The target was an Immunity protein 35 domain-containing protein from Pseudomonadota.

Target sequence: MLTFSKARRLAETWVEVTCGKEVELIRDAAIAKPYGWVFFYQSSAHLRDPDDFSSALIGNSPFLIDRDSGEIKVFGMARDTAFYLKEFESTLPPGQIYRKPEQPIWS

Starting nanobody, numbered sequentially along the chain: QLQLVESGGGLVQAGGSLRLSCTASGSTYAMGWFRQGPGKEREFVAVISLSRGKTYYVDSVKGRFTISRDNAKNTLYLQMNSLKSEDTAVYYCAAFPSPLNLNAAYWGKGTRVTVSS

Co-folded model of the target and the binder:
């Protein structure tokens, strides 16, 4: 099983490779689940000035890192995050759903 | 759960106008419009921040479309002028609950706009 520290490194790398160095994880938006973590990301410029939409990623899809497999599952845009989480949970054995989540530690 | 209800779609001739409306059931940071044309992916159209009213548009609609809101009615509008056949799409209202998170949107069910040549 991945620790949060390892999942964070994977998420940061995925964002850099996919979107470039001008995009970063939104730390306080991350969702901890028994089976992994959902990460959100945005351009650094927009995070510094939330009313500047010209550099913003708008409607970009969050992704889950499965702590058991290390798989990165990119969600869709057409439904909310809760829908995609329910869809993903329907594929999991019950033992992975009833575990205590590991909360993010960013420091 | 945030609910979004769009209205105002329909059939219109090229060069014509339509105004779309979207009523939100709760507070949010920003709201916007996306559209999905036949055989295409959903694409961004326009966004407005609810705090300062700052707007941003995709280049293809600049000067033709105007996004606005009525805070008292919690209603988002899209005024669409000089419509082209390329604007034919299902238009979706979107809400963004956080100023720092524009990728976790709530969506309406859409309203269809058909522009005839």
């Amino acid at each position: 099983m991945l620790t949060f520290s390892k999942a964070r490194r994977l998420a940061e790398t995925w964002v850099e490779v996919t979107c470039g160095k001008e995009v970063e994880l939104i730390r306080d938006a991350a969702i901890a689940k028994p089976y992994g973590w959902v990460f959100f990301y945005q351009s650094s410029a927009h995070l510094r000035d939330p009313d500047d939409f010209s550099s913003a990623l708008i409607g970009n899809s969050p992704f889950l890192i499965d702590r058991d497999s290390g798989e990165i599952k990119v969600f869709g845009m057409a439904r909310d995050t809760a829908f995609y989480l329910k869809e993903f949970e329907s594929t999991l054995p019950p033992g992975q759903i009833y575990r205590k989540p590991e909360q993010p530690i960013w420091s | 759960q945030l609910q979004l209800v769009e209205s105002g779609g329909g059939l219109v001739q090229a060069g014509g106008s339509l105004r779309l409306s979207c009523t939100a059931s709760g507070s949010t940071y920003a709201m916007g419009w996306f559209r999905q044309g036949p055989g295409k992916e959903r694409e961004f159209v326009a966004v407005i921040s609810l705090s300062r009213g700052k707007t941003y548009y995709v280049d293809s609609v600049k000067g033709r479309f105007t996004i606005s809101r009525d805070n008292a009615k919690n209603t988002l509008y899209l005024q669409m002028n000089s419509l082209k056949s390329e604007d034919t799409a299902v238009y979706y209202c979107a809400a963004f609950p956080s100023p720092l998170n524009l990728n976790a949107a709530y969506w309406g069910k859409g309203t269809r706009v058909t522009v005839s040549s």

All structures and binding outcomes described here were predicted by computation, not measured.

The first step combined the binder edits Y29V, S49V and N103Q and was disfavored by the calculation. Y29 had hydrogen-bonded to the backbone of target P50 and rested against target F53, whereas valine made no lasting contact. V49 still touched F53 but lacked the hydroxyl that had bonded to target D51. Q103 stayed against target N60 and exchanged F40 for P62. The lost hydrogen bonds were a plausible cause, and the starting design remained the reference, the best design so far.

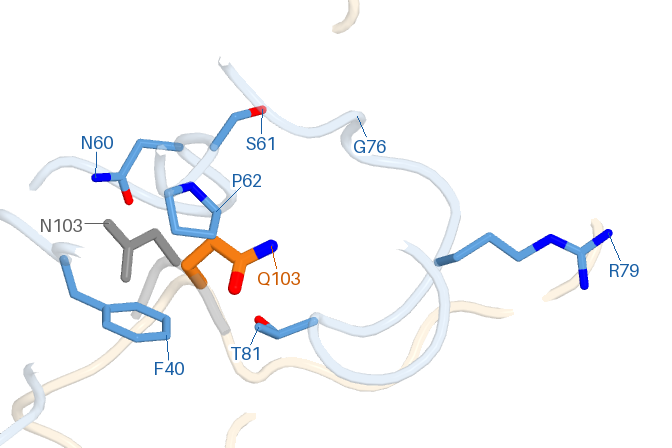
Binder edit N103Q, with the old side chain in gray, the new one in orange, and target residues including F40, N60 and P62 in blue. These views use one predicted model apiece and draw its polar contacts as dashes; the description keeps to bonds found in a majority of the models.

S49Y, K54R and L102F together were strongly disfavored. In the reference, binder S49 and K54 met target D51, while binder L102 lay among target H46, F53 and I58. The variant could not be placed reliably on the target, so crowding by the new rings was only a conjecture.

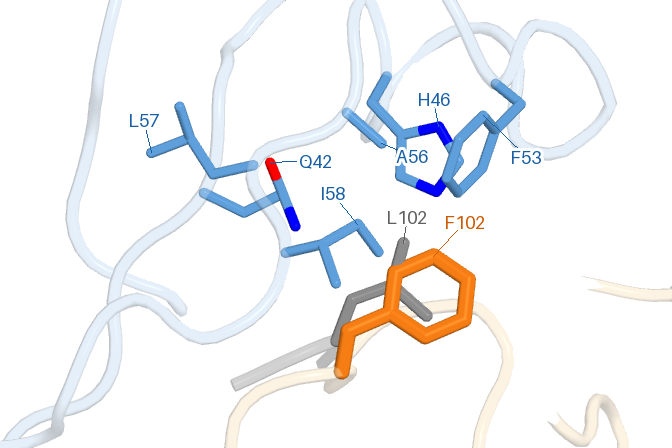
L102F beside target H46, F53 and I58.

The calculation favored K54T with N103Q, and this pair entered the reference. Threonine lay against target F53, where lysine had touched D51. Glutamine, one methylene longer than asparagine, kept the packing on target F40 and N60, extended it to Y41 and P62, and hydrogen-bonded to the N60 side chain and the backbones of Y41, N60 and S61. An amide suits such exposed backbone because it both donates and accepts hydrogen bonds. These probably helped, although the same edit had not formed them in the first step.

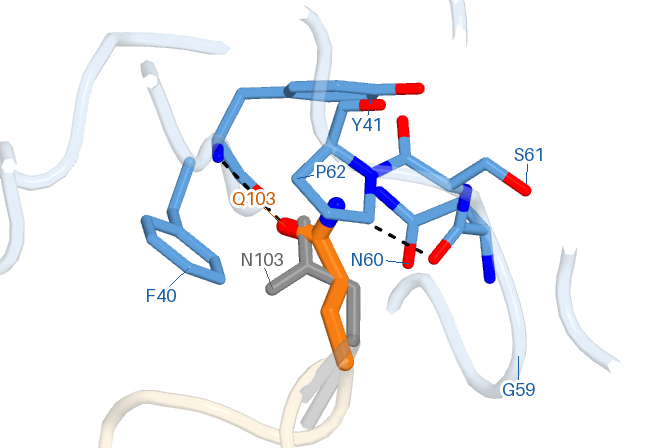
N103Q with target F40, Y41, N60, S61 and P62.

A step comprising R52G, Q103N and A104N was disfavored. Glycine removed the salt bridge from binder R52 to target D51, which also lost its hydrogen bonds from binder Y29 and S49. The shorter N103 still bonded to target N60 but no longer reached Y41 or P62, and N104 touched target F40 as alanine had. Either the loss around D51 or the shortened amide could have accounted for the result.

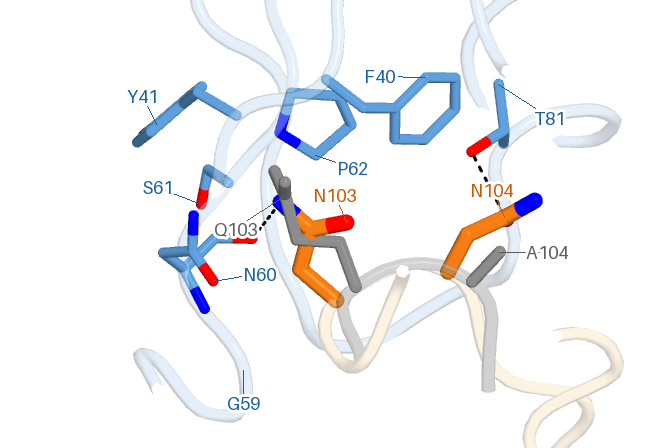
Q103N and A104N near target F40, Y41, N60 and P62.

P99W paired with N101V was disfavored by the calculation. Tryptophan preserved proline's backbone hydrogen bond to target H46 and its packing on P50, and valine stayed against target F40. The losses appeared elsewhere: binder Q103 gave up its bonds to the backbones of target Y41 and N60, and binder Y29 its bond to D51. The edits may have shifted the loop carrying Q103.

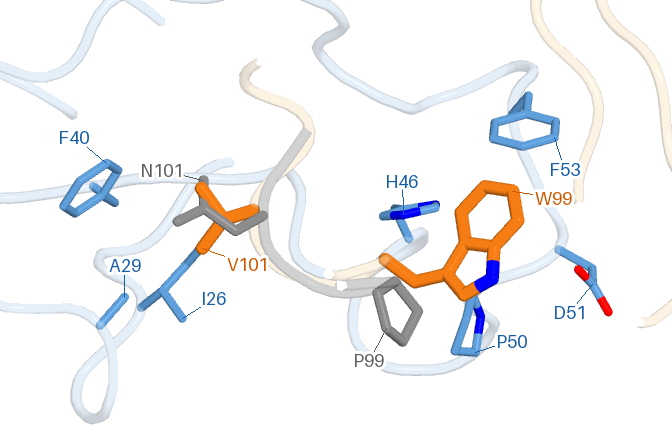
P99W and N101V with target F40, H46 and P50.

The calculation disfavored the combination of S49R, T54S and Y56L. Arginine replaced serine's hydrogen bond to target D51 with a salt bridge, but the binder's new S54 only grazed target F53, and L56 lost tyrosine's contact with the target's S54. Binder L100 also left target L47. An added charge pair apparently could not make up for thinner packing.

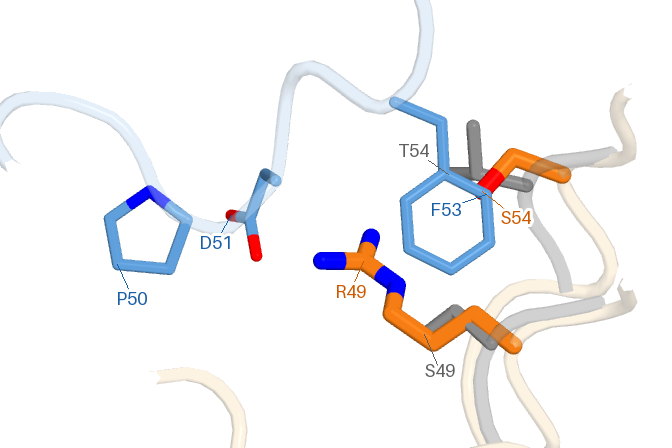
S49R and T54S beside target P50, D51 and F53.

S49H, F96M and N101W came next and were heavily disfavored. Binder S49 had bonded to target D51, F96 had just brushed target I58, and N101 had rested on target F40. No dependable model of the new complex emerged, leaving no contacts to explain the result.

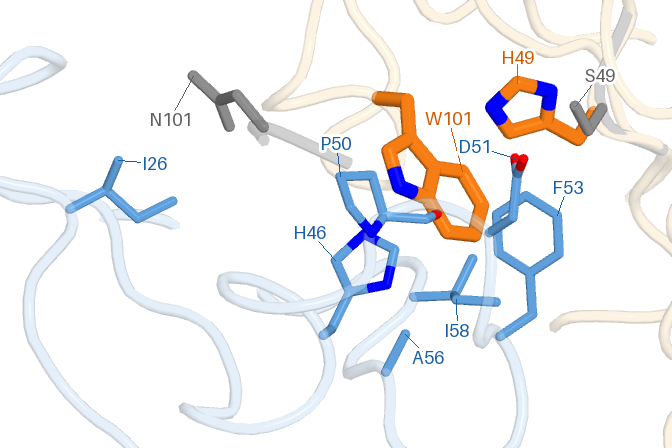
N101W and S49H, with the variant laid onto the earlier design's pose, near target I26, H46, D51 and F53.

V47Y, Y56G and L102F were disfavored by a wide margin. The new rings reached further, Y47 adding target I58 and F102 adding target A56. Glycine, however, abandoned the packing of Y56 on target F53 and S54, and hydrogen bonds from binder Y29, S49 and Q103 were lost. Redistributing bulk around F53 seemed to disturb the surrounding polar contacts.

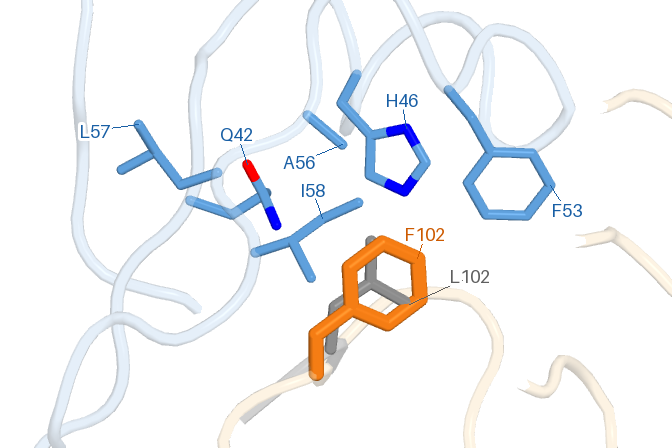
L102F among target H46, F53, A56 and I58.

Y29R, S51R and R52A were favored by the calculation and carried forward. The salt bridge to target D51 passed from binder position 52 to 51, while A52 still packed against the aspartate. Binder T54 traded its contact with target F53 for a hydrogen bond to the D51 backbone, and the backbone of binder L100 bonded to target Q42. Since R29 lost tyrosine's hydrogen bonds and found no stable partner, the rearrangement around D51 was the likelier source of the gain.

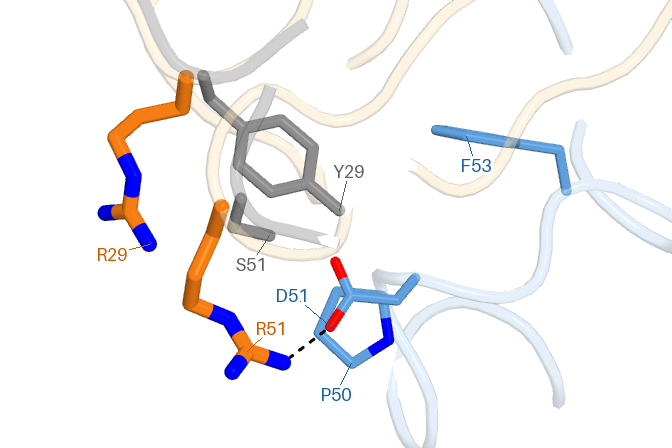
Y29R and S51R with target P50, D51 and F53.

Against this reference, the calculation strongly disfavored P99E, L102Y and A105S. Glutamate kept the backbone bond to target H46 but lost proline's packing on P50. Tyrosine retained leucine's contacts and added a hydrogen bond to H46, while position 105 remained marginal to target D80. Further away, binder S49 lost its bond to D51 and binder R42 its bond to the backbone of target A78, suggesting that the edits were accommodated at the expense of the wider fit.

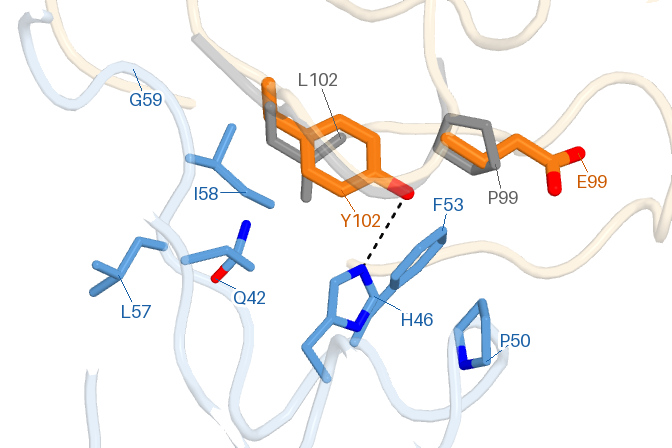
L102Y and P99E near target H46, P50, F53 and I58.

The pair R51L and A52G was disfavored. Neither new residue held a contact with the target, so the salt bridge and alanine's packing on target D51 disappeared, along with the bond from binder T54 to its backbone. This supported the inference that the aspartate was best met by a positive charge.

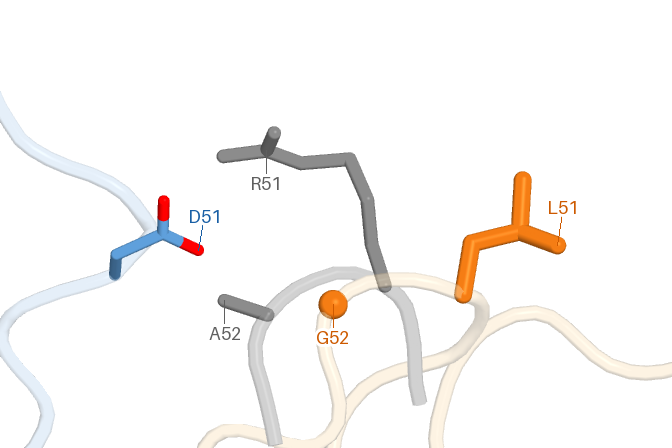
A52G and R51L beside target D51.

L100A with A104N was favored, and the variant became the reference. Alanine kept the contact with target P50 but gave up L47 and the backbone bond to Q42. N104, replacing an alanine that by then had no persistent contact, packed on target F40 and hydrogen-bonded to T81. Binder F34 and W107 gained packing on target I58 and M77 respectively, although binder L102 and Q103 lost bonds to the target backbone. The T81 bond, absent when A104N was tried earlier, may have contributed, but the edits were not tested separately.

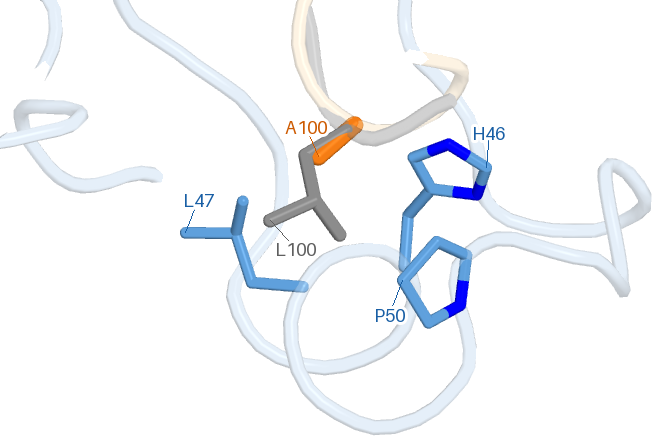
L100A with target H46, L47 and P50.

The calculation was essentially indifferent to R29G, L50V and A105P, and the reference was kept. Binder positions 29 and 50 had no sustained target contact before or after, and position 105 only skirted target D80. Their peripheral location probably explained the tolerance.

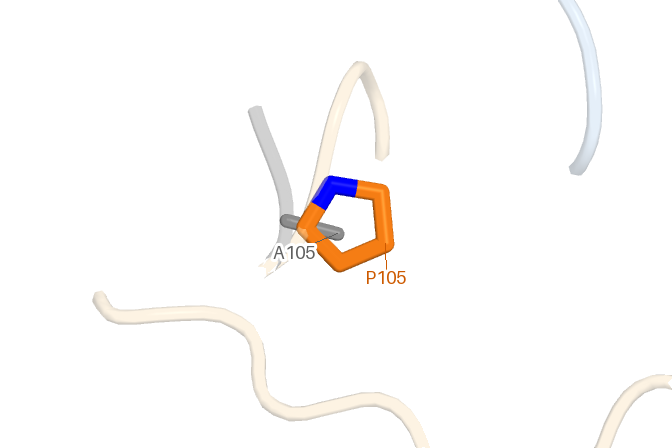
A105P, with no target residue close enough to be drawn.

R51T and P99F together were sharply disfavored. Threonine, short and neutral, scarcely reached target D51 and could not replace the salt bridge. Phenylalanine kept proline's contacts and added target F53, but binder S49, A100 and Q103 lost packing on target D51, P50 and P62 respectively. Both the missing charge and the added bulk could have been responsible.

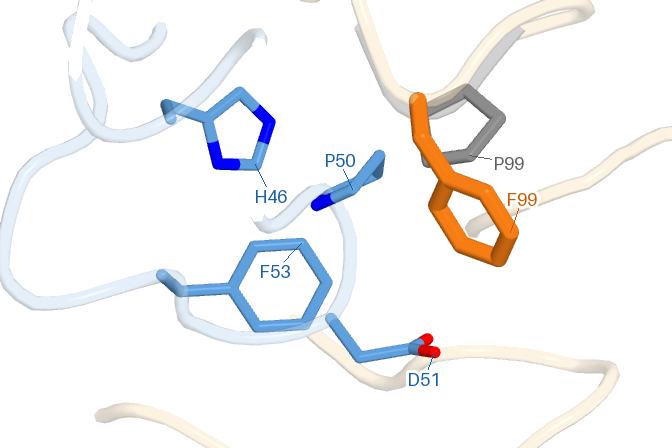
P99F near target H46, P50, D51 and F53.

The step joining Y56Q and N104V was strongly disfavored by the calculation. Glutamine hydrogen-bonded to the backbones of target F53 and S54 and packed on F53 and I58, but lost the ring's packing on S54. Valine made neither of asparagine's contacts, with target F40 or T81. The new polar bonds were seemingly a poor exchange for the aromatic face and the amide removed.

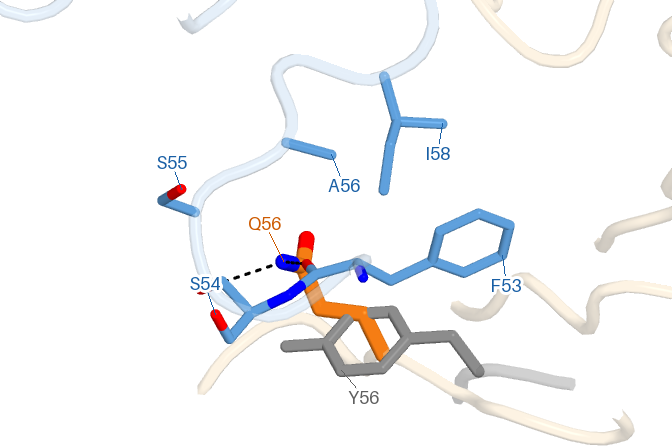
Y56Q beside target F53, S54 and I58.

I48V with Y56F was neither clearly favored nor disfavored, and was not adopted. Binder position 48 remained at the fringe of target F53, and phenylalanine packed on target F53 and S54 as tyrosine had. At position 56, the ring thus appeared to matter more than the hydroxyl.

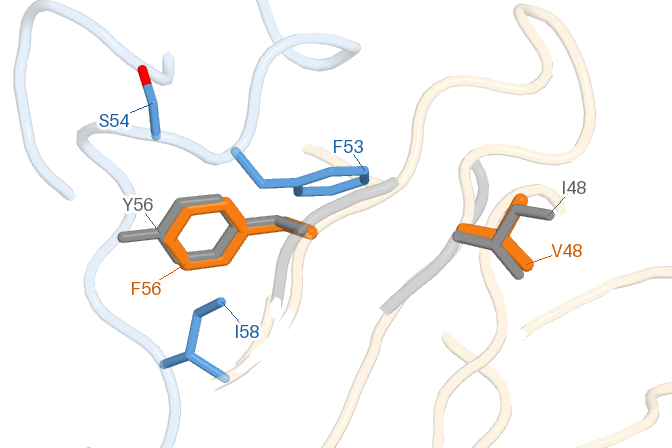
Y56F and I48V with target F53, S54 and I58.

The calculation heavily disfavored V47W with Y106L. Binder V47 had packed on target F53, whereas Y106 had no regular target contact. The variant's placement was too uncertain to interpret. Tryptophan may have been too large beside F53, though an effect of Y106L on the binder's own structure could not be excluded.

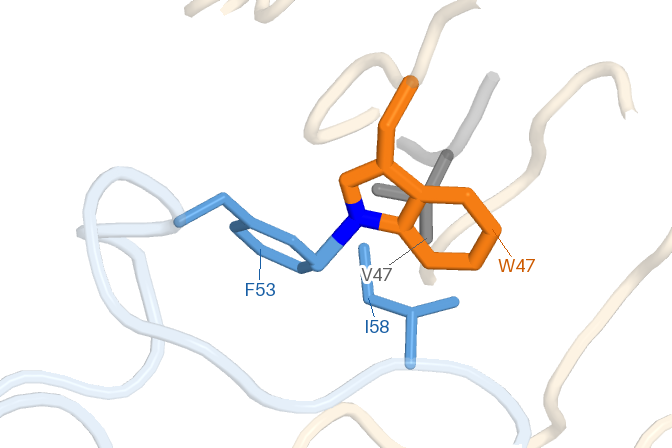
V47W near target F53 and I58.

The best design overall carried Y29R, S51R, R52A, K54T, L100A, N103Q and A104N. It was strongly favored over the start by the calculation, and its interface was predicted with confidence.

Final sequence: QLQLVESGGGLVQAGGSLRLSCTASGSTRAMGWFRQGPGKEREFVAVISLRAGTTYYVDSVKGRFTISRDNAKNTLYLQMNSLKSEDTAVYYCAAFPSPANLQNAYWGKGTRVTVSS

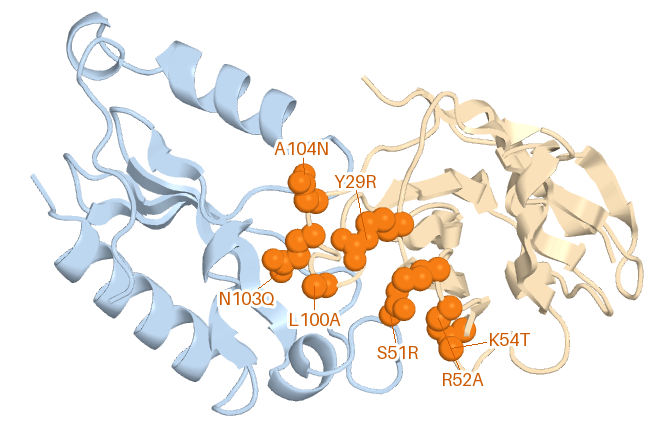
The whole final complex, with the target in pale blue, the binder in pale orange and the side chains that differ from the start as orange spheres.

Taken together, the predictions favored a binder that enclosed target F53 and I58 with hydrophobic side chains of matched size: a compact valine at 47, leucine at 102 and an aromatic ring at 56, supported by F34 and F44. Binder W107 covered target M77 and R79, although it, F34 and F44 were never varied. Target D51 was best met by an arginine at binder position 51, with small residues nearby: serine at 49, alanine at 52 and threonine at 54. Along the binder's long loop, the preferred arrangement placed P99 and A100 against target P50, followed by amides at 101, 103 and 104 around target F40, with Q103 reaching the backbone of target Y41 and N104 reaching target T81.

The predictions argued against aromatic rings at binder positions 47, 99 and 102, against replacing S49 or removing the ring at 56, and against leaving target D51 without a salt bridge. Positions 29, 48, 50 and 105 appeared more tolerant in the final design. Because every step combined edits, these preferences were inferred from recurring patterns rather than established one residue at a time.